# Editing a helical minibinder against YhbY

The starting design was an 81-residue minibinder that lay with its second and third helices against YhbY, a ribosome assembly RNA-binding protein from Clostridia.

Target sequence: MTSKQRSYLKGLAMTMEPIFQIGKSSITPEITTAIAEALEARELIKITVLKNCLDDGSAIAATLAERTHSEVVQVIGRKIVLYKPAKEEKKRKIILP

Starting design: SRVERKRRRAERRLARKRALVERYAGLVPPTPETESIVRQMRELAEDVAEAIEEARTEDELDQALDDVSAYVAEAKELIAQ

A model of the two together, with the target as the first chain:
Amino acid sequence: MTSKQRSYLKGLAMTMEPIFQIGKSSITPEITTAIAEALEARELIKITVLKNCLDDGSAIAATLAERTHSEVVQVIGRKIVLYKPAKEEKKRKIILP
Amino acid sequence: SRVERKRRRAERRLARKRALVERYAGLVPPTPETESIVRQMRELAEDVAEAIEEARTEDELDQALDDVSAYVAEAKELIAQ
Repeated sequence: MTSKQRSYLKGLAMTMEPIFQIGKSSITPEITTAIAEALEARELIKITVLKNCLDDGSAIAATLAERTHSEVVQVIGRKIVLYKPAKEEKKRKIILP
Repeated sequence: SRVERKRRRAERRLARKRALVERYAGLVPPTPETESIVRQMRELAEDVAEAIEEARTEDELDQALDDVSAYVAEAKELIAQ
């Protein structure tokens, strides 16, 4: 991912609401699967790490990206943005510069 | 102390960019898009402020400073349009 592409995705993510919360159970197989499905449907998602989660937000982002084969676009505070282009062509929505 | 000077510097950097985001909020039309952007920048600023305040070690403060730098970059991009 180039710096220009990352900046483009950050701009798109700015207006997005988080659709997942990572709590004290941290990363589970169930939430990992749900995130992978959401990435296929939406390509770009935002996640909140709740204060009751003891794991570091950067570490959570890296683990989720590895397990879902996605890219970490941004980590600021407790907000994580992940990107993965949809495999199914008809679901592809985001055109990277 | 060195840690406390670094913390105060981080707080001032964050405060300056929070102020710029608030000025931006006062200048832009209140549309659903601009309101969402402003709200999310405010949430990010609160997260970063907490990271600075809660940091106990130099490593934790360095991580909070990375968050400040990321926030500053986003605030500059928002204002530059």

Along binder helix 2, S36, I37, R39 and Q40 met the target stretch from M14 to E17, while L44 and D47 met target I76 to K79. On helix 3, D67, A70 and E74 reached target G77, I76, K10 and Q74. All structures and changes in binding described here were computed, not measured.

## E35K

This charge reversal was predicted to be neutral and was not kept. Neither side chain at this helix 2 position touched the target consistently, which probably explains the indifference to charge.

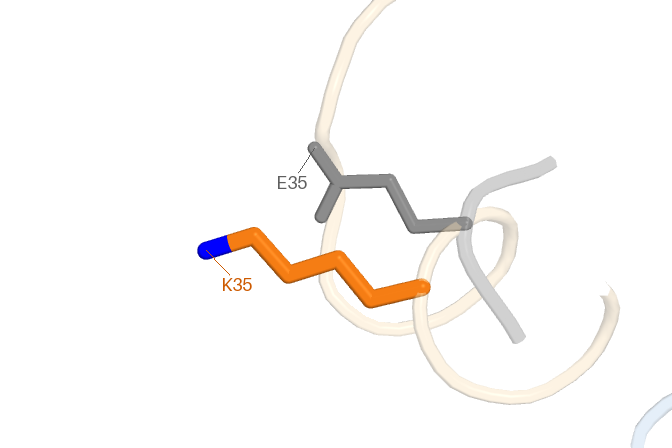
E35K, with the old side chain gray and the new one orange; target residues, blue in close-ups, are too distant to appear here. Only one of the repeated predictions is pictured each time, with dashes for its possible hydrogen bonds; the text goes by what most predictions agree on, which may be fewer bonds.

## Q40N

Q40N was strongly favored by the calculation and became the best design so far. The glutamine on helix 2 had hydrogen-bonded to target K46 and to the backbone of target M14, T15 and M16. Asparagine kept only the bonds to M14 and M16, while salt bridges appeared from binder D47 and E54 to target R78 and K51, respectively. An amide shorter by one methylene may have let the helix settle more comfortably.

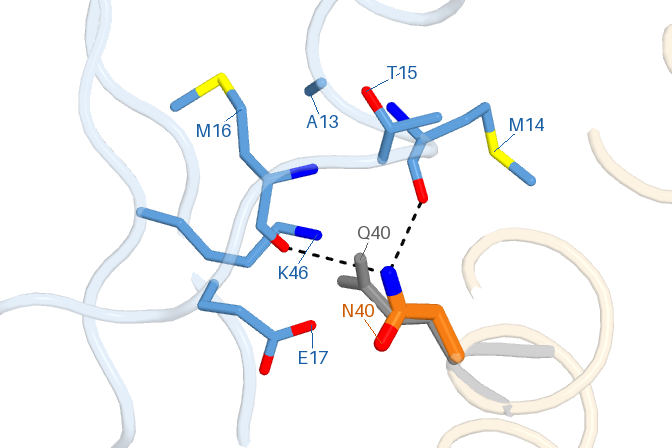
Q40N beside target M14, T15, M16, E17 and K46.

## D47W, E50W and Q63H

Together these edits were predicted to be highly deleterious and were discarded. On helix 2, D47 had formed salt bridges with target R78 and K79, and E50 with target K51 and R78. On helix 3, Q63 had only grazed target D56. The variant could not be placed reliably. Bulky tryptophans plausibly suited this basic patch less well than carboxylates, but no single edit could be blamed.

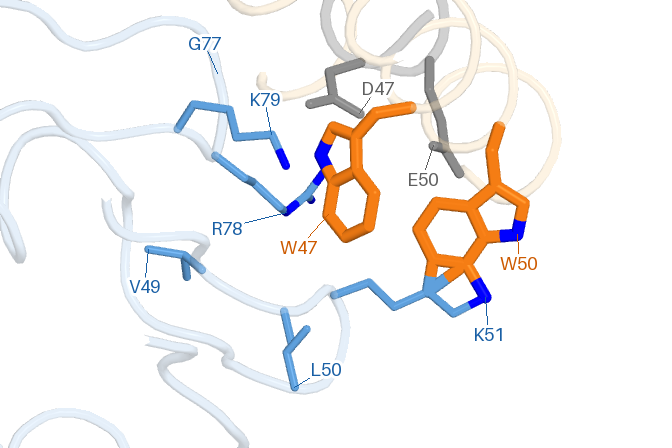
D47W and E50W near target K51, G77, R78 and K79.

## K17F

K17F was predicted to be beneficial and was carried forward with Q40N. The lysine on helix 1 had made no lasting contact, whereas phenylalanine packed against target M14, a likely good match of aromatic ring and nonpolar methionine. The binder also shifted: its S36 and N40 gave up backbone hydrogen bonds to target T15 and M14 and gained bonds to target E17, and its L44 came to rest on M14.

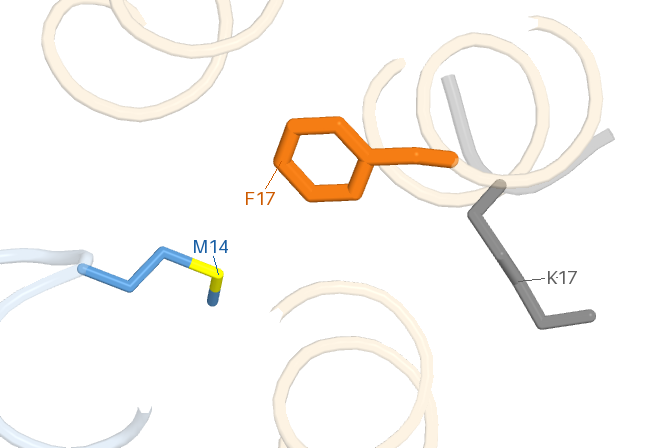
K17F and target M14, with the old binder superimposed on the new pose.

## L65F

The calculation strongly disfavored L65F, and leucine stayed. This helix 3 residue had no persistent contact with the target, yet the variant lacked a dependable pose. The contacts did not explain the result; the larger ring may have disturbed the binder's own packing.

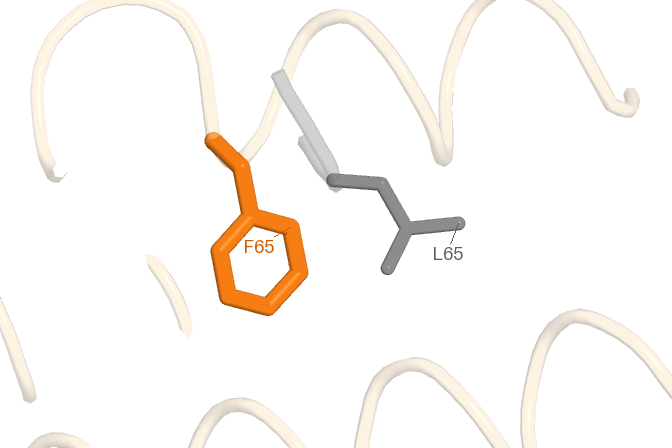
L65F overlaid on the earlier pose, with no target residue near enough to draw.

## N40D, M41E and Y71F

This design was strongly disfavored and was set aside. On helix 2, N40 had hydrogen-bonded to target E17 and M41 had rested on target M14. On helix 3, Y71 had touched M14 and hydrogen-bonded to target Q74. No trustworthy pose emerged afterward. Each edit offered a possible cause: an acid facing an acid, a charge against methionine, or the loss of a hydroxyl.

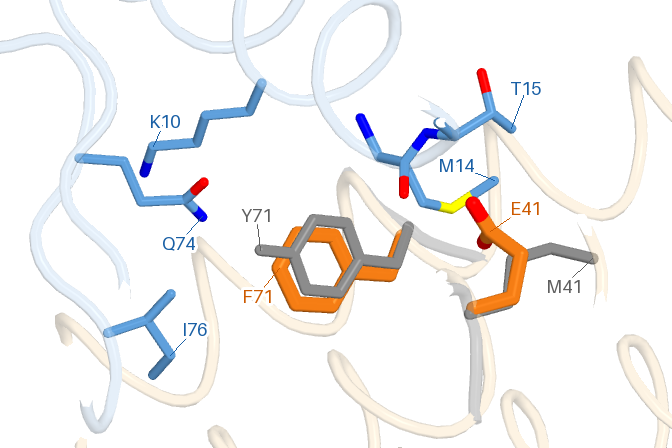
Y71F and M41E overlaid on the earlier pose, near target K10, M14 and Q74.

## F17Y

F17Y was predicted to be deleterious, so phenylalanine remained on helix 1. Both rings packed against target M14, and the contacts did not distinguish them. The added hydroxyl may have been poorly accommodated in nonpolar surroundings.

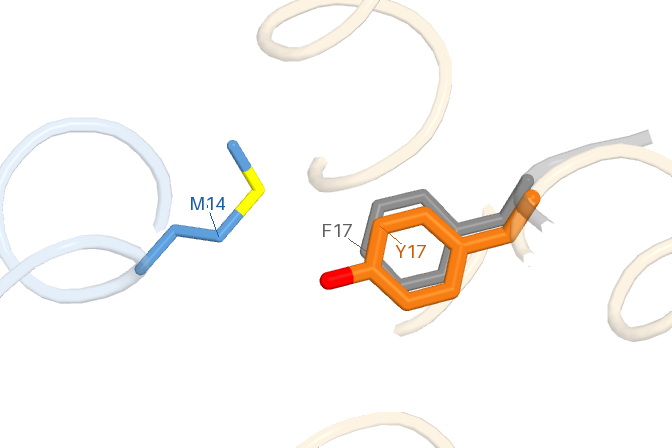
F17Y beside target M14.

## D67M

A large deleterious effect was predicted for D67M, which was dropped. From helix 3, the aspartate had made a salt bridge with target K10 and a hydrogen bond with target Q74. Methionine has no carboxylate to offer those partners, which may be why the variant found no convincing placement.

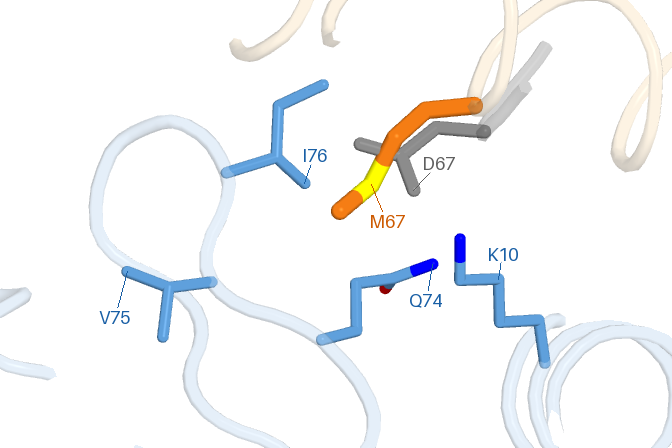
D67M with target K10, Q74, V75 and I76.

## M41Y

M41Y was heavily disfavored and was not adopted. The methionine on helix 2 had lain against target M14; with tyrosine, the binder's position became uncertain. A flexible, nonpolar chain probably fitted where a rigid ring with a polar tip could not.

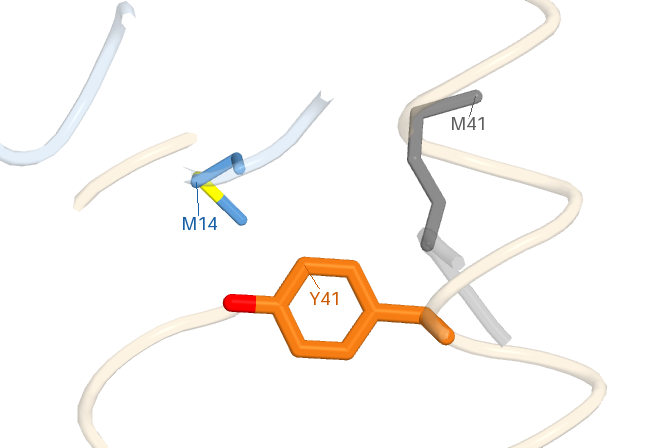
M41Y next to target M14.

## E50L

The calculation favored E50L, and it joined the best design so far. By this stage the glutamate on helix 2 no longer had a regular partner. Leucine packed against target G77 and R78, and nearby binder D47 gained a hydrogen bond to the R78 backbone, while binder A51 met target I76. Despite its charge, this loop apparently offered useful packing surface, as glycine and the hydrocarbon stem of arginine often do.

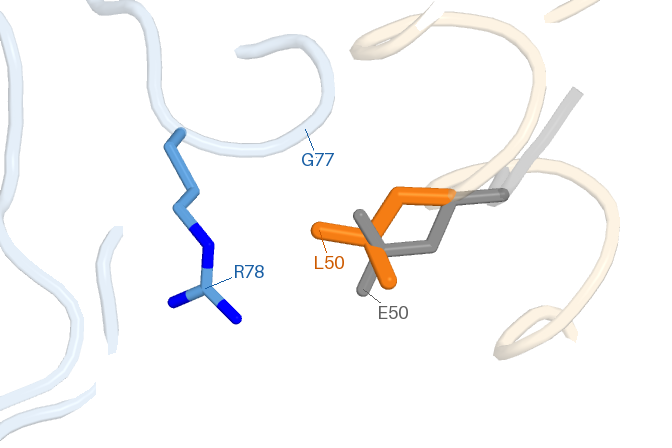
E50L beside target G77 and R78.

## D67E

D67E was predicted to be highly deleterious, and aspartate was retained on helix 3. Glutamate preserved the salt bridge to target K10 and the hydrogen bond to target Q74, although binder A70 lost its contact with K10. So small a change in contacts hardly accounted for the penalty. The site may have had room only for the shorter acid.

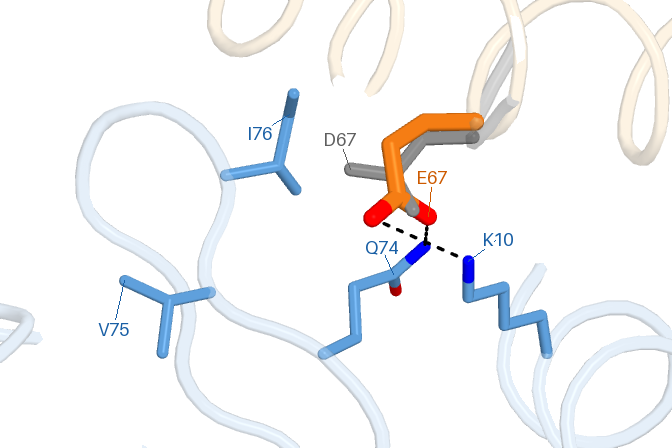
D67E among target K10, Q74, V75 and I76.

## S36Y

This helix 2 edit was strongly disfavored and went no further. Serine had hydrogen-bonded to target E17, whereas tyrosine merely leaned on it. Binder R39 also lost its salt bridge to E17, and binder N40 its packing against target T15 and M16. The ring seemed to crowd the polar network around this loop.

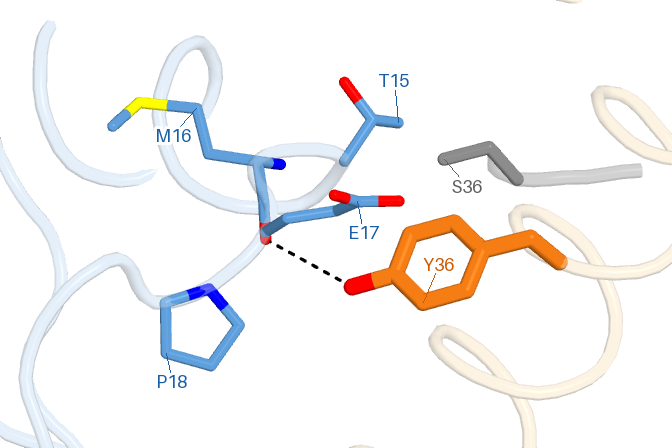
S36Y with target T15, M16, E17 and P18.

## I37F

I37F was predicted to be neutral, leaving the best design so far unchanged. Both side chains reached from helix 2 to pack against target T15. Binder N40 gained a hydrogen bond to the T15 backbone, without evident benefit.

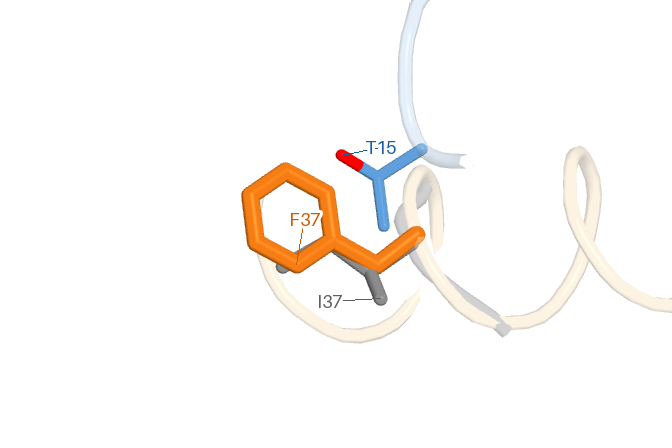
I37F next to target T15.

## L65F, D67S and E74K

These helix 3 edits were strongly disfavored as a group and were discarded. Binder L65 had lacked a stable target contact, D67 had engaged target K10, Q74 and I76, and E74 had lain against target G11 and M14. The variant had no reliable pose. L65F had been strongly disfavored alone, and serine removed the charge facing K10, so the result said little about E74K.

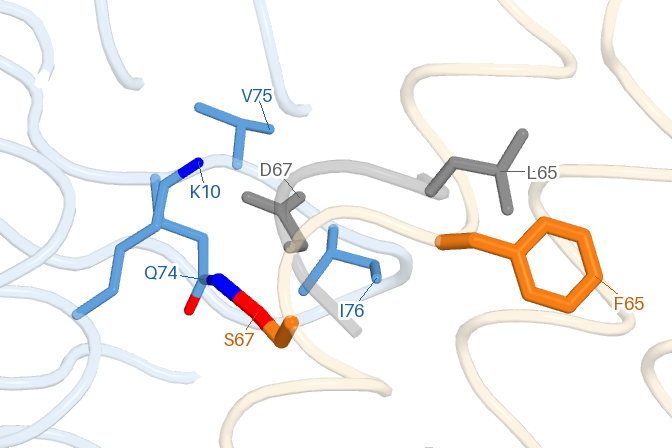
D67S and L65F overlaid on the earlier pose, with target K10, Q74 and I76.

## L44A, E74K and K76E

This combination was predicted to be beneficial, and all three edits were carried forward. On helix 2, L44 had packed against target M14, which alanine only brushed. On helix 3, K74 lay against target G11 and M14 as glutamate had, and position 76 stayed out of the interface. Binder D67 and A70 gained packing against target Q74 and S7, respectively. Reduced bulk or redistributed charge may have seated helix 3 better, but the individual contributions were not separated.

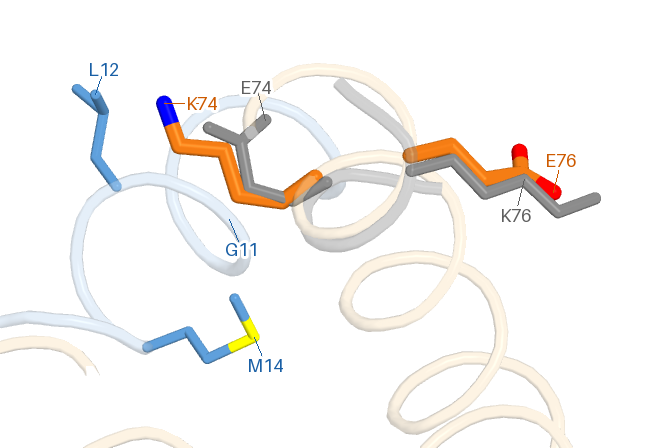
E74K and K76E, with target G11, L12 and M14.

## D47A

D47A was disfavored by the calculation and was not kept. The aspartate on helix 2 had packed along target I76, G77 and K79, hydrogen-bonded to the backbone of target R78 and formed a salt bridge with K79. Alanine scarcely reached I76. The binder shifted, and its R39 lost the salt bridge to target E17. New hydrogen bonds from binder N40 and D66 apparently did not compensate.

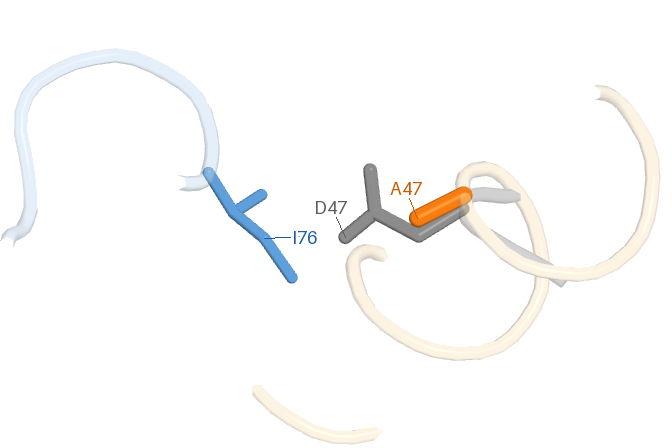
D47A and target I76, with the old binder superimposed on the new pose.

## I37A

The predicted effect of I37A was neutral, and isoleucine stayed on helix 2. Alanine still touched target T15, and binder M41 gained a contact there. Together with I37F, this suggested that side-chain size mattered little at this position.

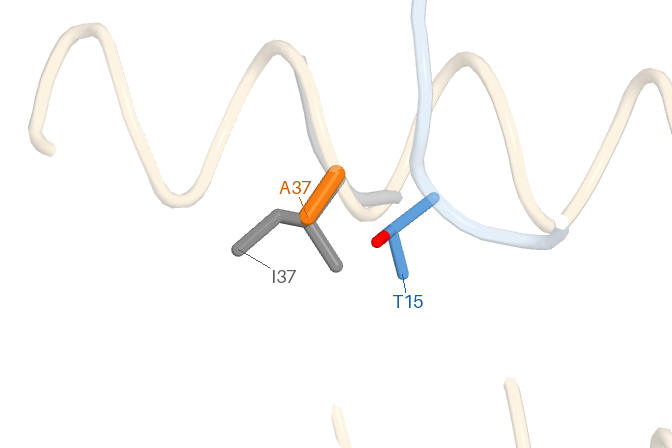
I37A beside target T15.

## The final design and what the predictions favored

The best design overall carried K17F, Q40N, L44A, E50L, E74K and K76E. It was strongly favored over the start, and its interface was predicted with confidence.

Final design: SRVERKRRRAERRLARFRALVERYAGLVPPTPETESIVRNMREAAEDVALAIEEARTEDELDQALDDVSAYVAKAEELIAQ

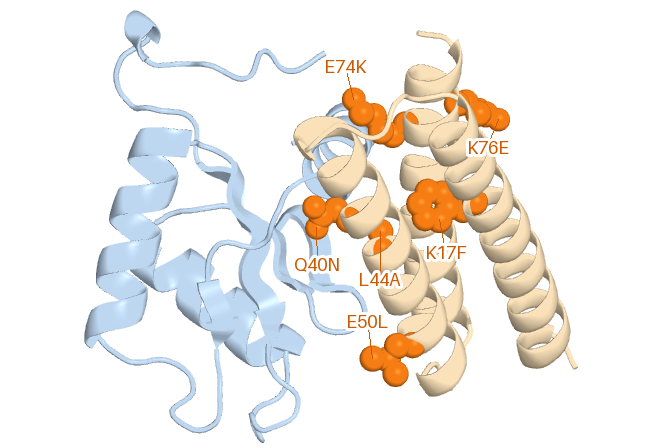
The final complex, with the target pale blue, the binder pale orange and the side chains that differ from the start as orange spheres.

The predictions favored nonpolar cover for target M14, supplied by binder F17 and M41 and the ring of Y71. Beside it, they favored short polar side chains, S36 and N40, facing target E17 along with binder R39. Two binder aspartates appeared to anchor the rest: D47 at target K79 and the R78 backbone, and D67 at target K10 and Q74. Leucine was preferred to glutamate at binder position 50, against target G77 and R78. Binder A44, K74 and E76 were supported only as a set, while positions 35 and 37 tolerated the edits tried.

On the binder, the predictions argued against tyrosine at 17, 36 or 41, phenylalanine at 65, removal of the carboxylate at 47, and every replacement tried for D67, even glutamate.